Designing a nanobody against a BrnT family toxin

The binding site on this BrnT family toxin from Aurantimonadaceae mixes hydrophobic side chains with charged ones across strands, helices and loops. A binder has to cover the greasy surface without stripping water from polar groups that it then leaves unpaired.

Target sequence: MGGGVSFEWDPAKAEANIASGRPPFTDVHRFDFATAAIFRDERRNYGEVRKIAIGIIGERHHVLVYTERAGRVRVISLRKANQREVDIHDRYTESVRKDRRDR

Starting nanobody: EVQLVESGGGLVQPGGSLRLSCAASGFTINLDPMSWVRQAPGKGLEWIGRITFFGMKVYNPSLKSLVTISRDNSKNTLYLQMNSLRAEDTATYYCARPNMVLTEDGEYLAGMEYWGQGTTVTVSS

This is the structural model for those sequences.
Amino acid sequence: MGGGVSFEWDPAKAEANIASGRPPFTDVHRFDFATAAIFRDERRNYGEVRKIAIGIIGERHHVLVYTERAGRVRVISLRKANQREVDIHDRYTESVRKDRRDR
Amino acid sequence: EVQLVESGGGLVQPGGSLRLSCAASGFTINLDPMSWVRQAPGKGLEWIGRITFFGMKVYNPSLKSLVTISRDNSKNTLYLQMNSLRAEDTATYYCARPNMVLTEDGEYLAGMEYWGQGTTVTVSS
């Protein structure tokens, strides 16, 4: 599902993500970018543009933090979404599904 | 820093076609969702549709048969093709980049923050 997108990451960050009880970064290959809600991450001045995407892997909402470098997605963190983030994604996908409701 | 400039509006007869352009600067157009909206005289804003990061297009159901959104990433430009135009399609047309931000306070904000000046379409018999 990473359609036309290459992924990369720092192995040390990938290990830290797992050590904190989070999904392995390799799960990003199954992340549904087509329906994801994507935000600019302005929590801090990172010196680069970071994105935070709320989206689906399998049956679960996840949050992917990444940056784009030379047309590649550099994965920074991956975790399961909390309920507030699920609600945000649900509102976003409701607006997308509006044209699928028939009479 | 972010700028959007709409063009291509004008006078068109009912049944006619028109292609509007939205030239973007200060960001790369294919990395953010982009929307078209319009405002008819005396009316509020009406959402036309959006194109997402991966090229998925979502349209207002009442306008879906009338419009097609596309983009040319090499020109950093968004397009709105309009066909079979009617007098009720008379409006100022805007492109917009949604302002979707996770703030310092941890709040997810979604809104329309960046707009062009608009381009006016008049459909008149």

All structures and binding outcomes here are computational estimates, and none has been measured. Residues are numbered sequentially along each chain, not by an antibody scheme. Mutations are always in the binder, and each variant is compared with the parent sequence, the best design up to that point.

Variant 1. L102T, in CDR3, ranks lower. The parent's leucine lies against target R43 and I52, while its backbone hydrogen-bonds to that of target R40, E42 and R43. Threonine is shorter and branches near the backbone, which may disturb both roles, but the variant has no reliable model in which to check this.

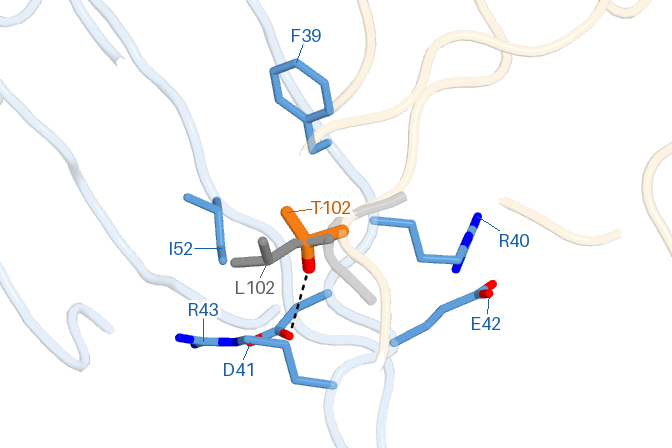
L102T near target R40, E42, R43 and I52, with the old side chain gray, the new one orange and target residues blue. In every panel, a dashed line is a polar contact in that particular model; only those that persist from model to model count as bonds in the text.

Variant 2. T52Y, in CDR2, is predicted to be advantageous and is carried forward. Threonine only grazes target A34, whereas tyrosine also brushes target F33, and binder F53 gains contact with target V73. The larger ring may help settle the loop on this hydrophobic surface.

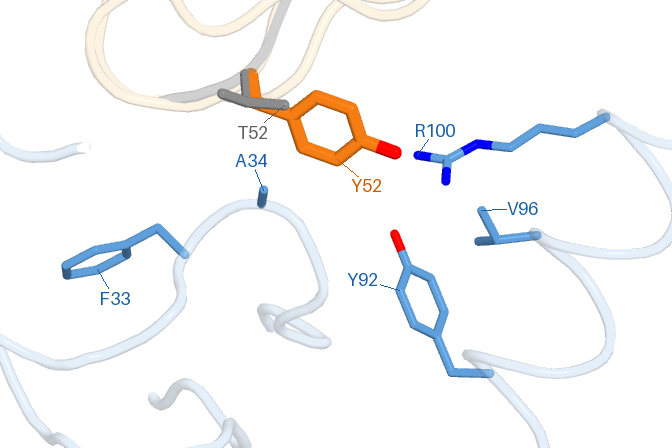
T52Y near target F33 and A34, with the old binder laid onto the new pose.

Variant 3. With R50H in CDR2, predicted affinity falls. Arginine just reaches target Y92, and histidine makes no consistent contact. So faint an interaction does not fully explain the loss.

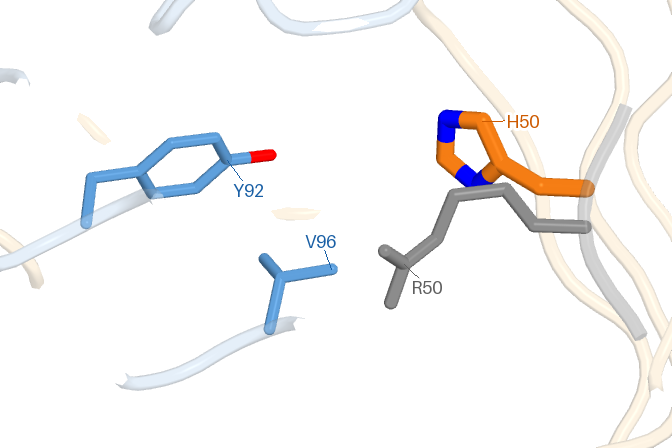
R50H with target Y92 and V96.

Variant 4. Y108I, in CDR3, is predicted to be very damaging. Tyrosine nestles among target F39, I54, E85 and I88 and hydrogen-bonds to E85. Isoleucine offers neither the broad ring nor the hydroxyl, so hydrophobicity alone seems insufficient, although the variant cannot be placed with confidence.

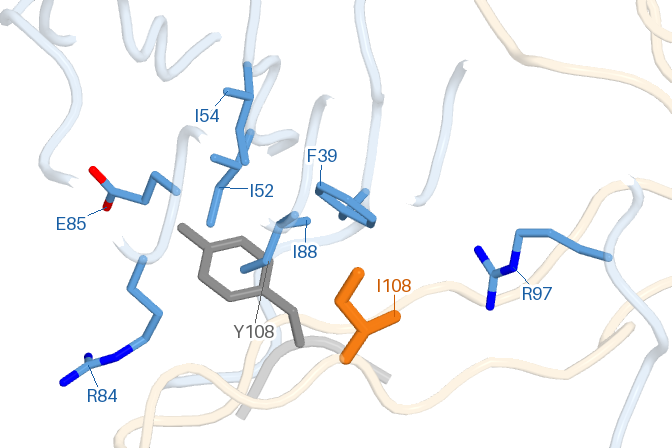
Y108I among target F39, I54, E85 and I88.

Variant 5. D32A/L102D/T103Q ranks far lower, with no dependable pose. In the parent, D32 of CDR1 forms a salt bridge with target K51, L102 covers target I52, and T103 skims target E42 and R43. Removing the bridge and putting a charge beside isoleucine could both be costly, but their effects cannot be separated.

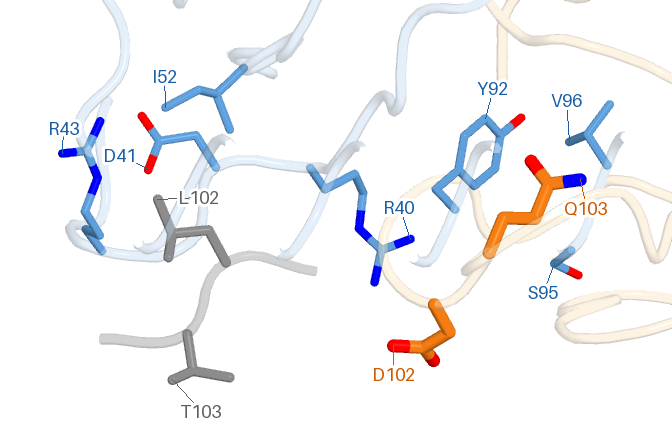
L102D and T103Q near target R40, R43 and I52, with the variant laid onto the earlier pose.

Variant 6. Predicted affinity rises with T28S/M56L/V101T, which becomes the parent sequence. Position 28 in CDR1 makes no lasting contact before or after. In CDR2, leucine keeps methionine's contact with target A34 and adds target F33. In CDR3, threonine rests on target E42 as valine does, and binder L102 regains a backbone hydrogen bond to target R43. This variant alone cannot apportion the credit.

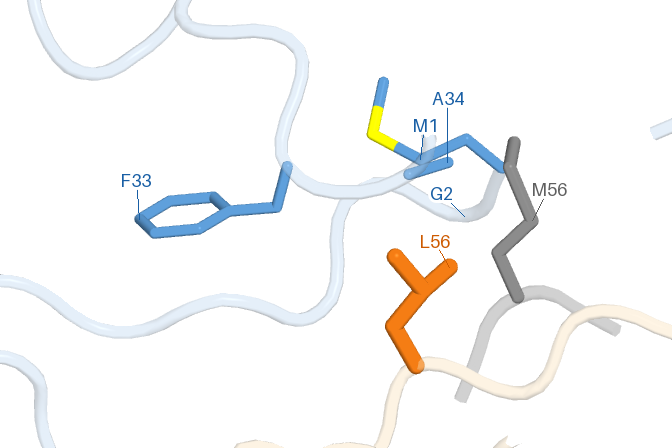
M56L beside target F33 and A34.

Variant 7. T101V, reversing one of those mutations, ranks far lower. Both side chains touch target E42, but binder F53 loses target R72 and V73, while binder N99 and E104 gain contacts with target R40 and R43, respectively. Threonine matters in this background, though its own contacts do not show why.

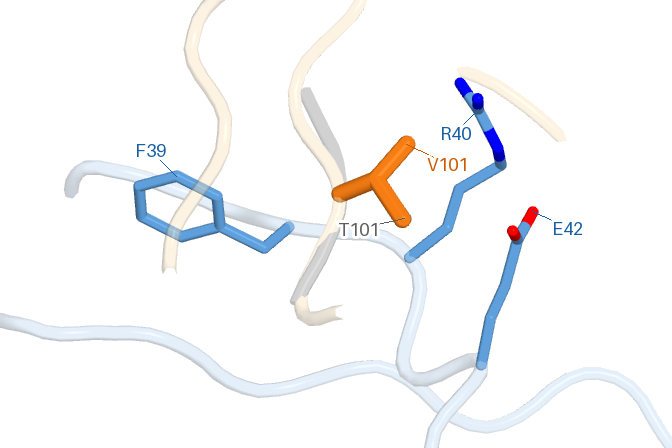
T101V with target F39, R40 and E42.

Variant 8. L102V/E104K/Y108R, all in CDR3, is predicted to be severely damaging and yields no trustworthy pose. It shortens the leucine over target I52, reverses a charge near target E42 and R43, and replaces the ring against target F39 and I88 with a cation. Any of these could contribute.

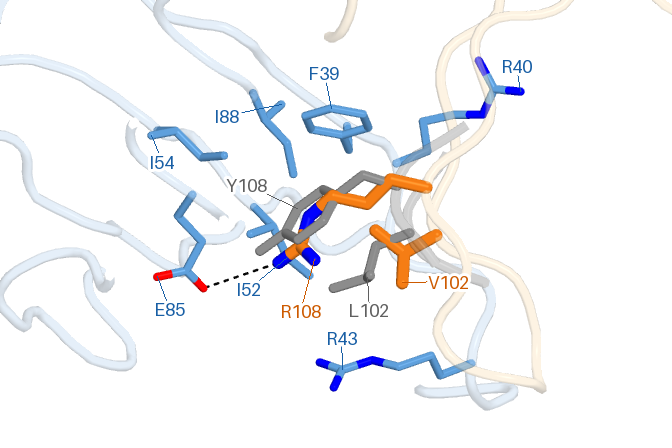
L102V and Y108R near target F39, R43, I52, E85 and I88.

Variant 9. L102K lowers predicted affinity. Lysine preserves the three backbone pairings and the packing against target R43 and I52, but brings a positive charge close to target R43 and R79. Repulsion is the likely cost, even though the side chain fits.

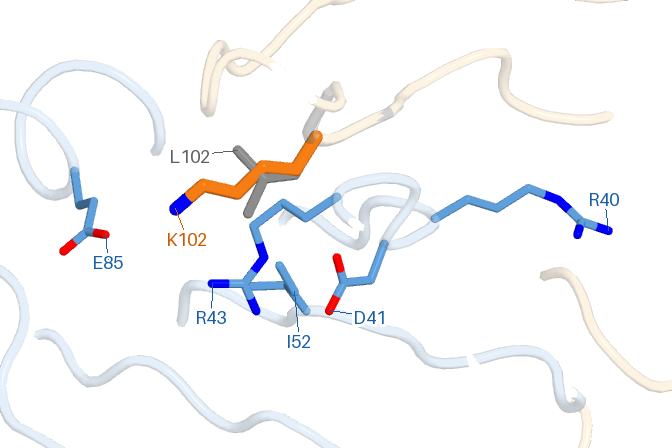
L102K beside target R40, R43 and I52.

Variant 10. Y52W/F53W/Y108I ranks far lower, and its binding mode is uncertain. The parent's Y52 hydrogen-bonds to the backbone of target F33, and its F53 touches target Y66, E68 and G71 through V73. Tryptophans might crowd these sites, but Y108I is very damaging alone in variant 4, so they cannot be judged here.

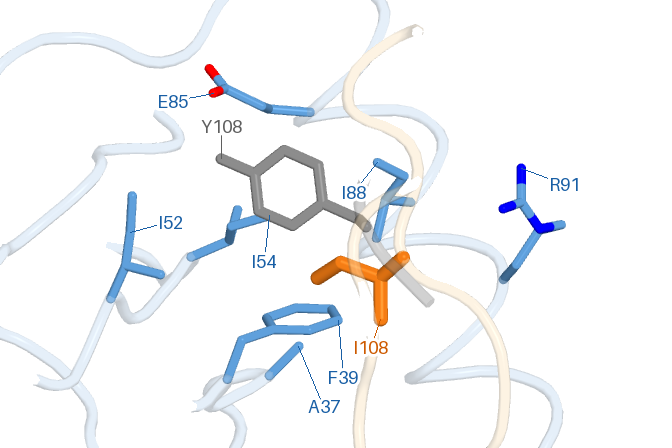
Y108I near target F39, I54, E85 and I88, with the variant laid onto the earlier pose.

Variant 11. P33D, in CDR1, ranks higher and joins the parent sequence. Proline lightly touches target I38 and K51, and aspartate only I38. The pose shifts: binder Y52 gains packing with target F33, binder F53 trades target R72 and V73 for K51 and T67, and binder L56 leaves target A34. The benefit may come from this reseating, since aspartate itself contacts so little.

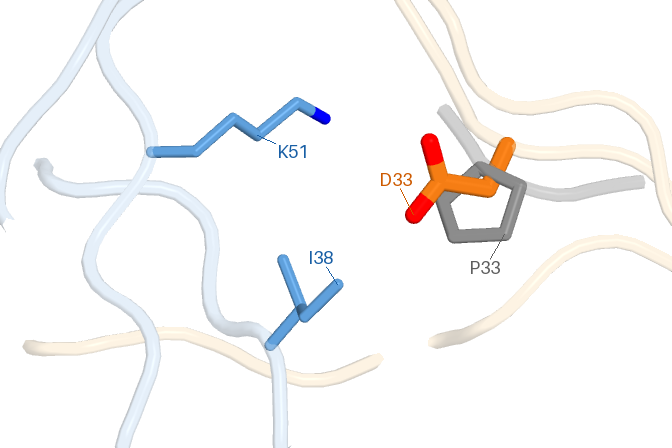
P33D with target I38 and K51.

Variant 12. T101V, made in the new parent, is predicted to be tolerated, ranking about the same, and threonine stays. Either residue again lies against target E42. The contrast with variant 7 shows how a mutation's predicted effect can depend on the rest of the sequence.

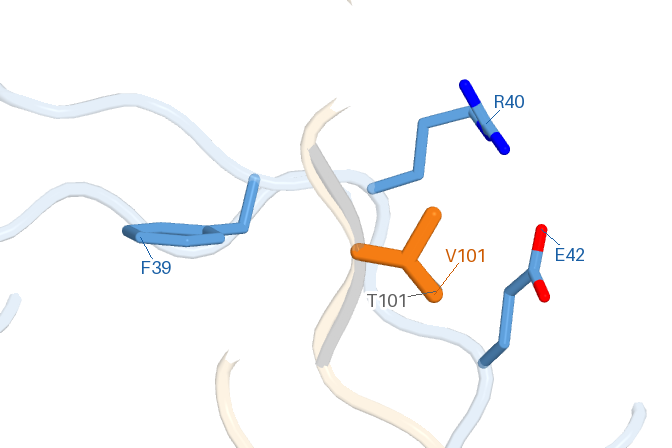
T101V beside target F39, R40 and E42.

Variant 13. With F53V in CDR2, predicted affinity falls steeply. Phenylalanine spans target K51, Y66, T67 and E68, whereas valine reaches only E68. The salt bridge from binder D32 to target K51 also disappears, suggesting that the ring both covers surface and helps position that lysine.

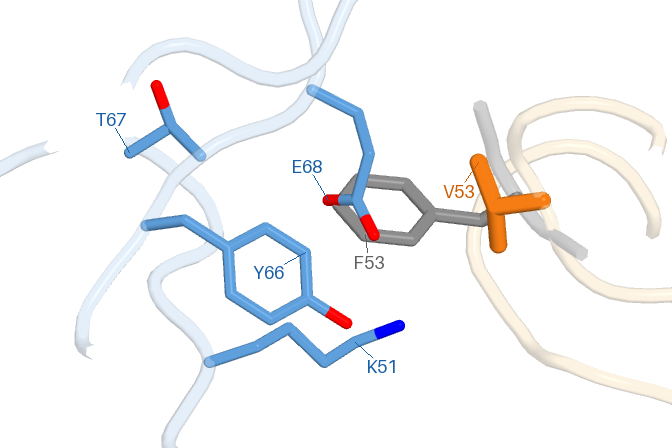
F53V against target K51, Y66, T67 and E68.

Variant 14. Y52V is predicted to be strongly damaging. Tyrosine lies against target F33 and I38 and hydrogen-bonds to the F33 backbone, while valine merely grazes I38. New hydrogen bonds from binder R50 to target A36 and Y92 apparently do not compensate.

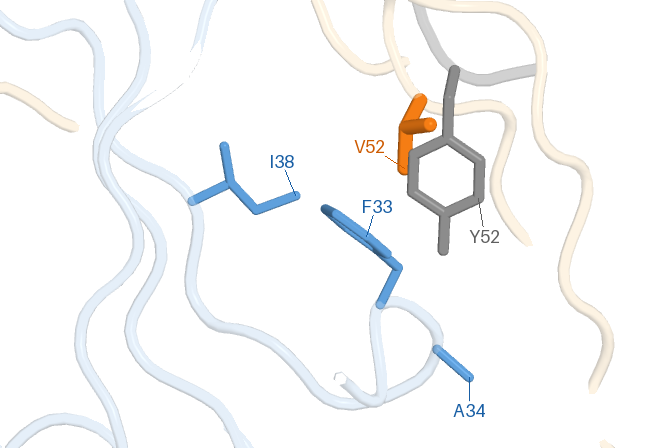
Y52V with target F33, A34 and I38.

Variant 15. Y52N ranks far lower. Asparagine keeps the hydrogen bond to the backbone of target F33 but loses the ring's packing. The pose shifts, separating binder L31 from target V49 and binder F53 from target K51 and Y66. The hydrogen bond alone appears not to be enough.

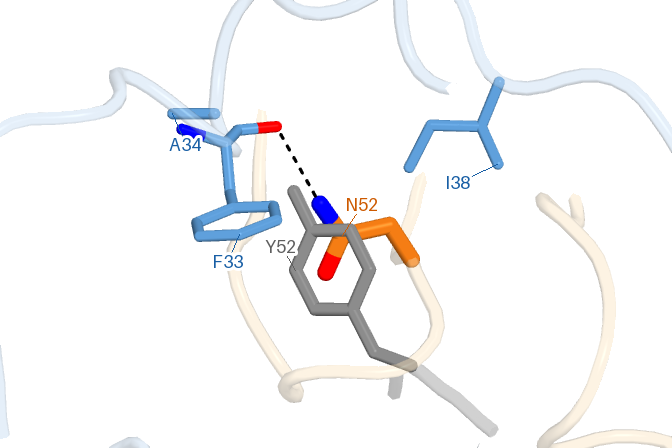
Y52N with target F33, A34 and I38.

Variant 16. L31V/R50I/F54T brings a large fall in predicted affinity. In CDR1, valine keeps the backbone hydrogen bond to target K51 but loses target V49. In CDR2, position 50 gives up a slight contact with target A34. The F54 ring covers target V5, F33, Y66, E68 and V73, where threonine only skims V5 and V73. That lost coverage is a plausible cause, though it is not tested alone.

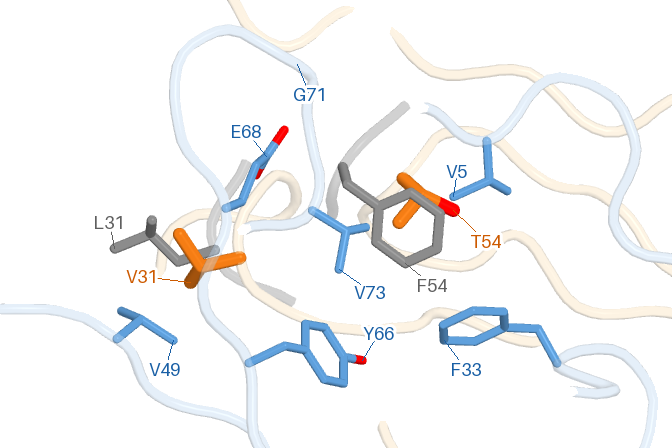
F54T and L31V near target V5, F33, V49, Y66 and V73.

Variant 17. R97W, in CDR3, ranks far lower. Arginine sits close to the like charge of target R40, and tryptophan removes that pairing while hardly touching R40. Binder L102 loses its backbone hydrogen bond to target R43, but other contacts form, so the explanation is unclear. The bulky ring may disturb the shape of CDR3.

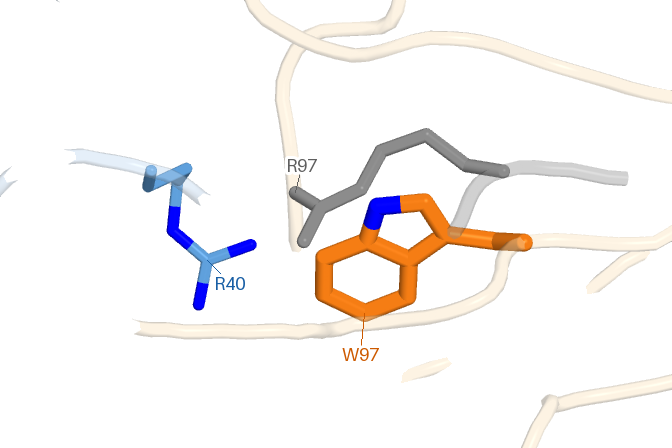
R97W beside target R40.

The best design is variant 11, which carries T28S/P33D/T52Y/M56L/V101T. It ranks far higher than the start and has a confidently predicted interface.

Final sequence: EVQLVESGGGLVQPGGSLRLSCAASGFSINLDDMSWVRQAPGKGLEWIGRIYFFGLKVYNPSLKSLVTISRDNSKNTLYLQMNSLRAEDTATYYCARPNMTLTEDGEYLAGMEYWGQGTTVTVSS

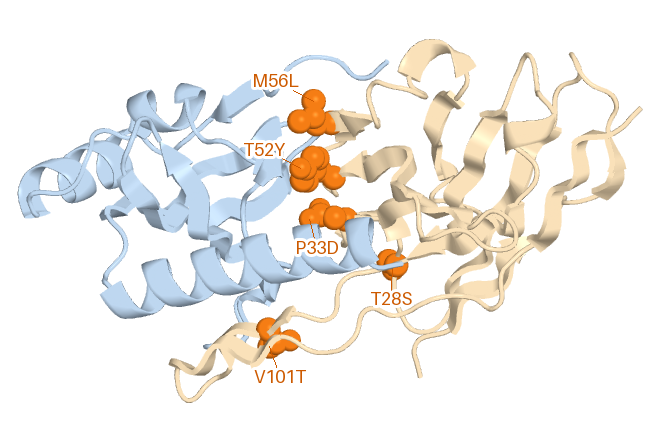
The final complex, with the target pale blue, the binder pale orange and side chains that differ from the start as orange spheres.

The predictions favor a binder that holds this target with an aromatic CDR2 and a backbone-paired CDR3. In CDR2, they favor tyrosine at 52 for both packing and a hydrogen bond at target F33, phenylalanine at 53 over target K51 and Y66 through E68, and probably a ring at 54. In CDR3, M100, L102 and E104 pair with the target backbone at R40, E42 and R43. Position 102 prefers uncharged leucine, and 108 prefers tyrosine, whose ring meets target F39, I54 and I88 while it hydrogen-bonds to E85.

In supporting roles, binder D32 bridges to target K51, aspartate outranks proline at binder position 33, and threonine at 101 matches or beats valine, depending on the background. The predictions argue against shrinking the interface rings, placing threonine or a positive charge at 102, and substituting histidine for binder R50 or tryptophan for binder R97, however dispensable those arginines look from their contacts.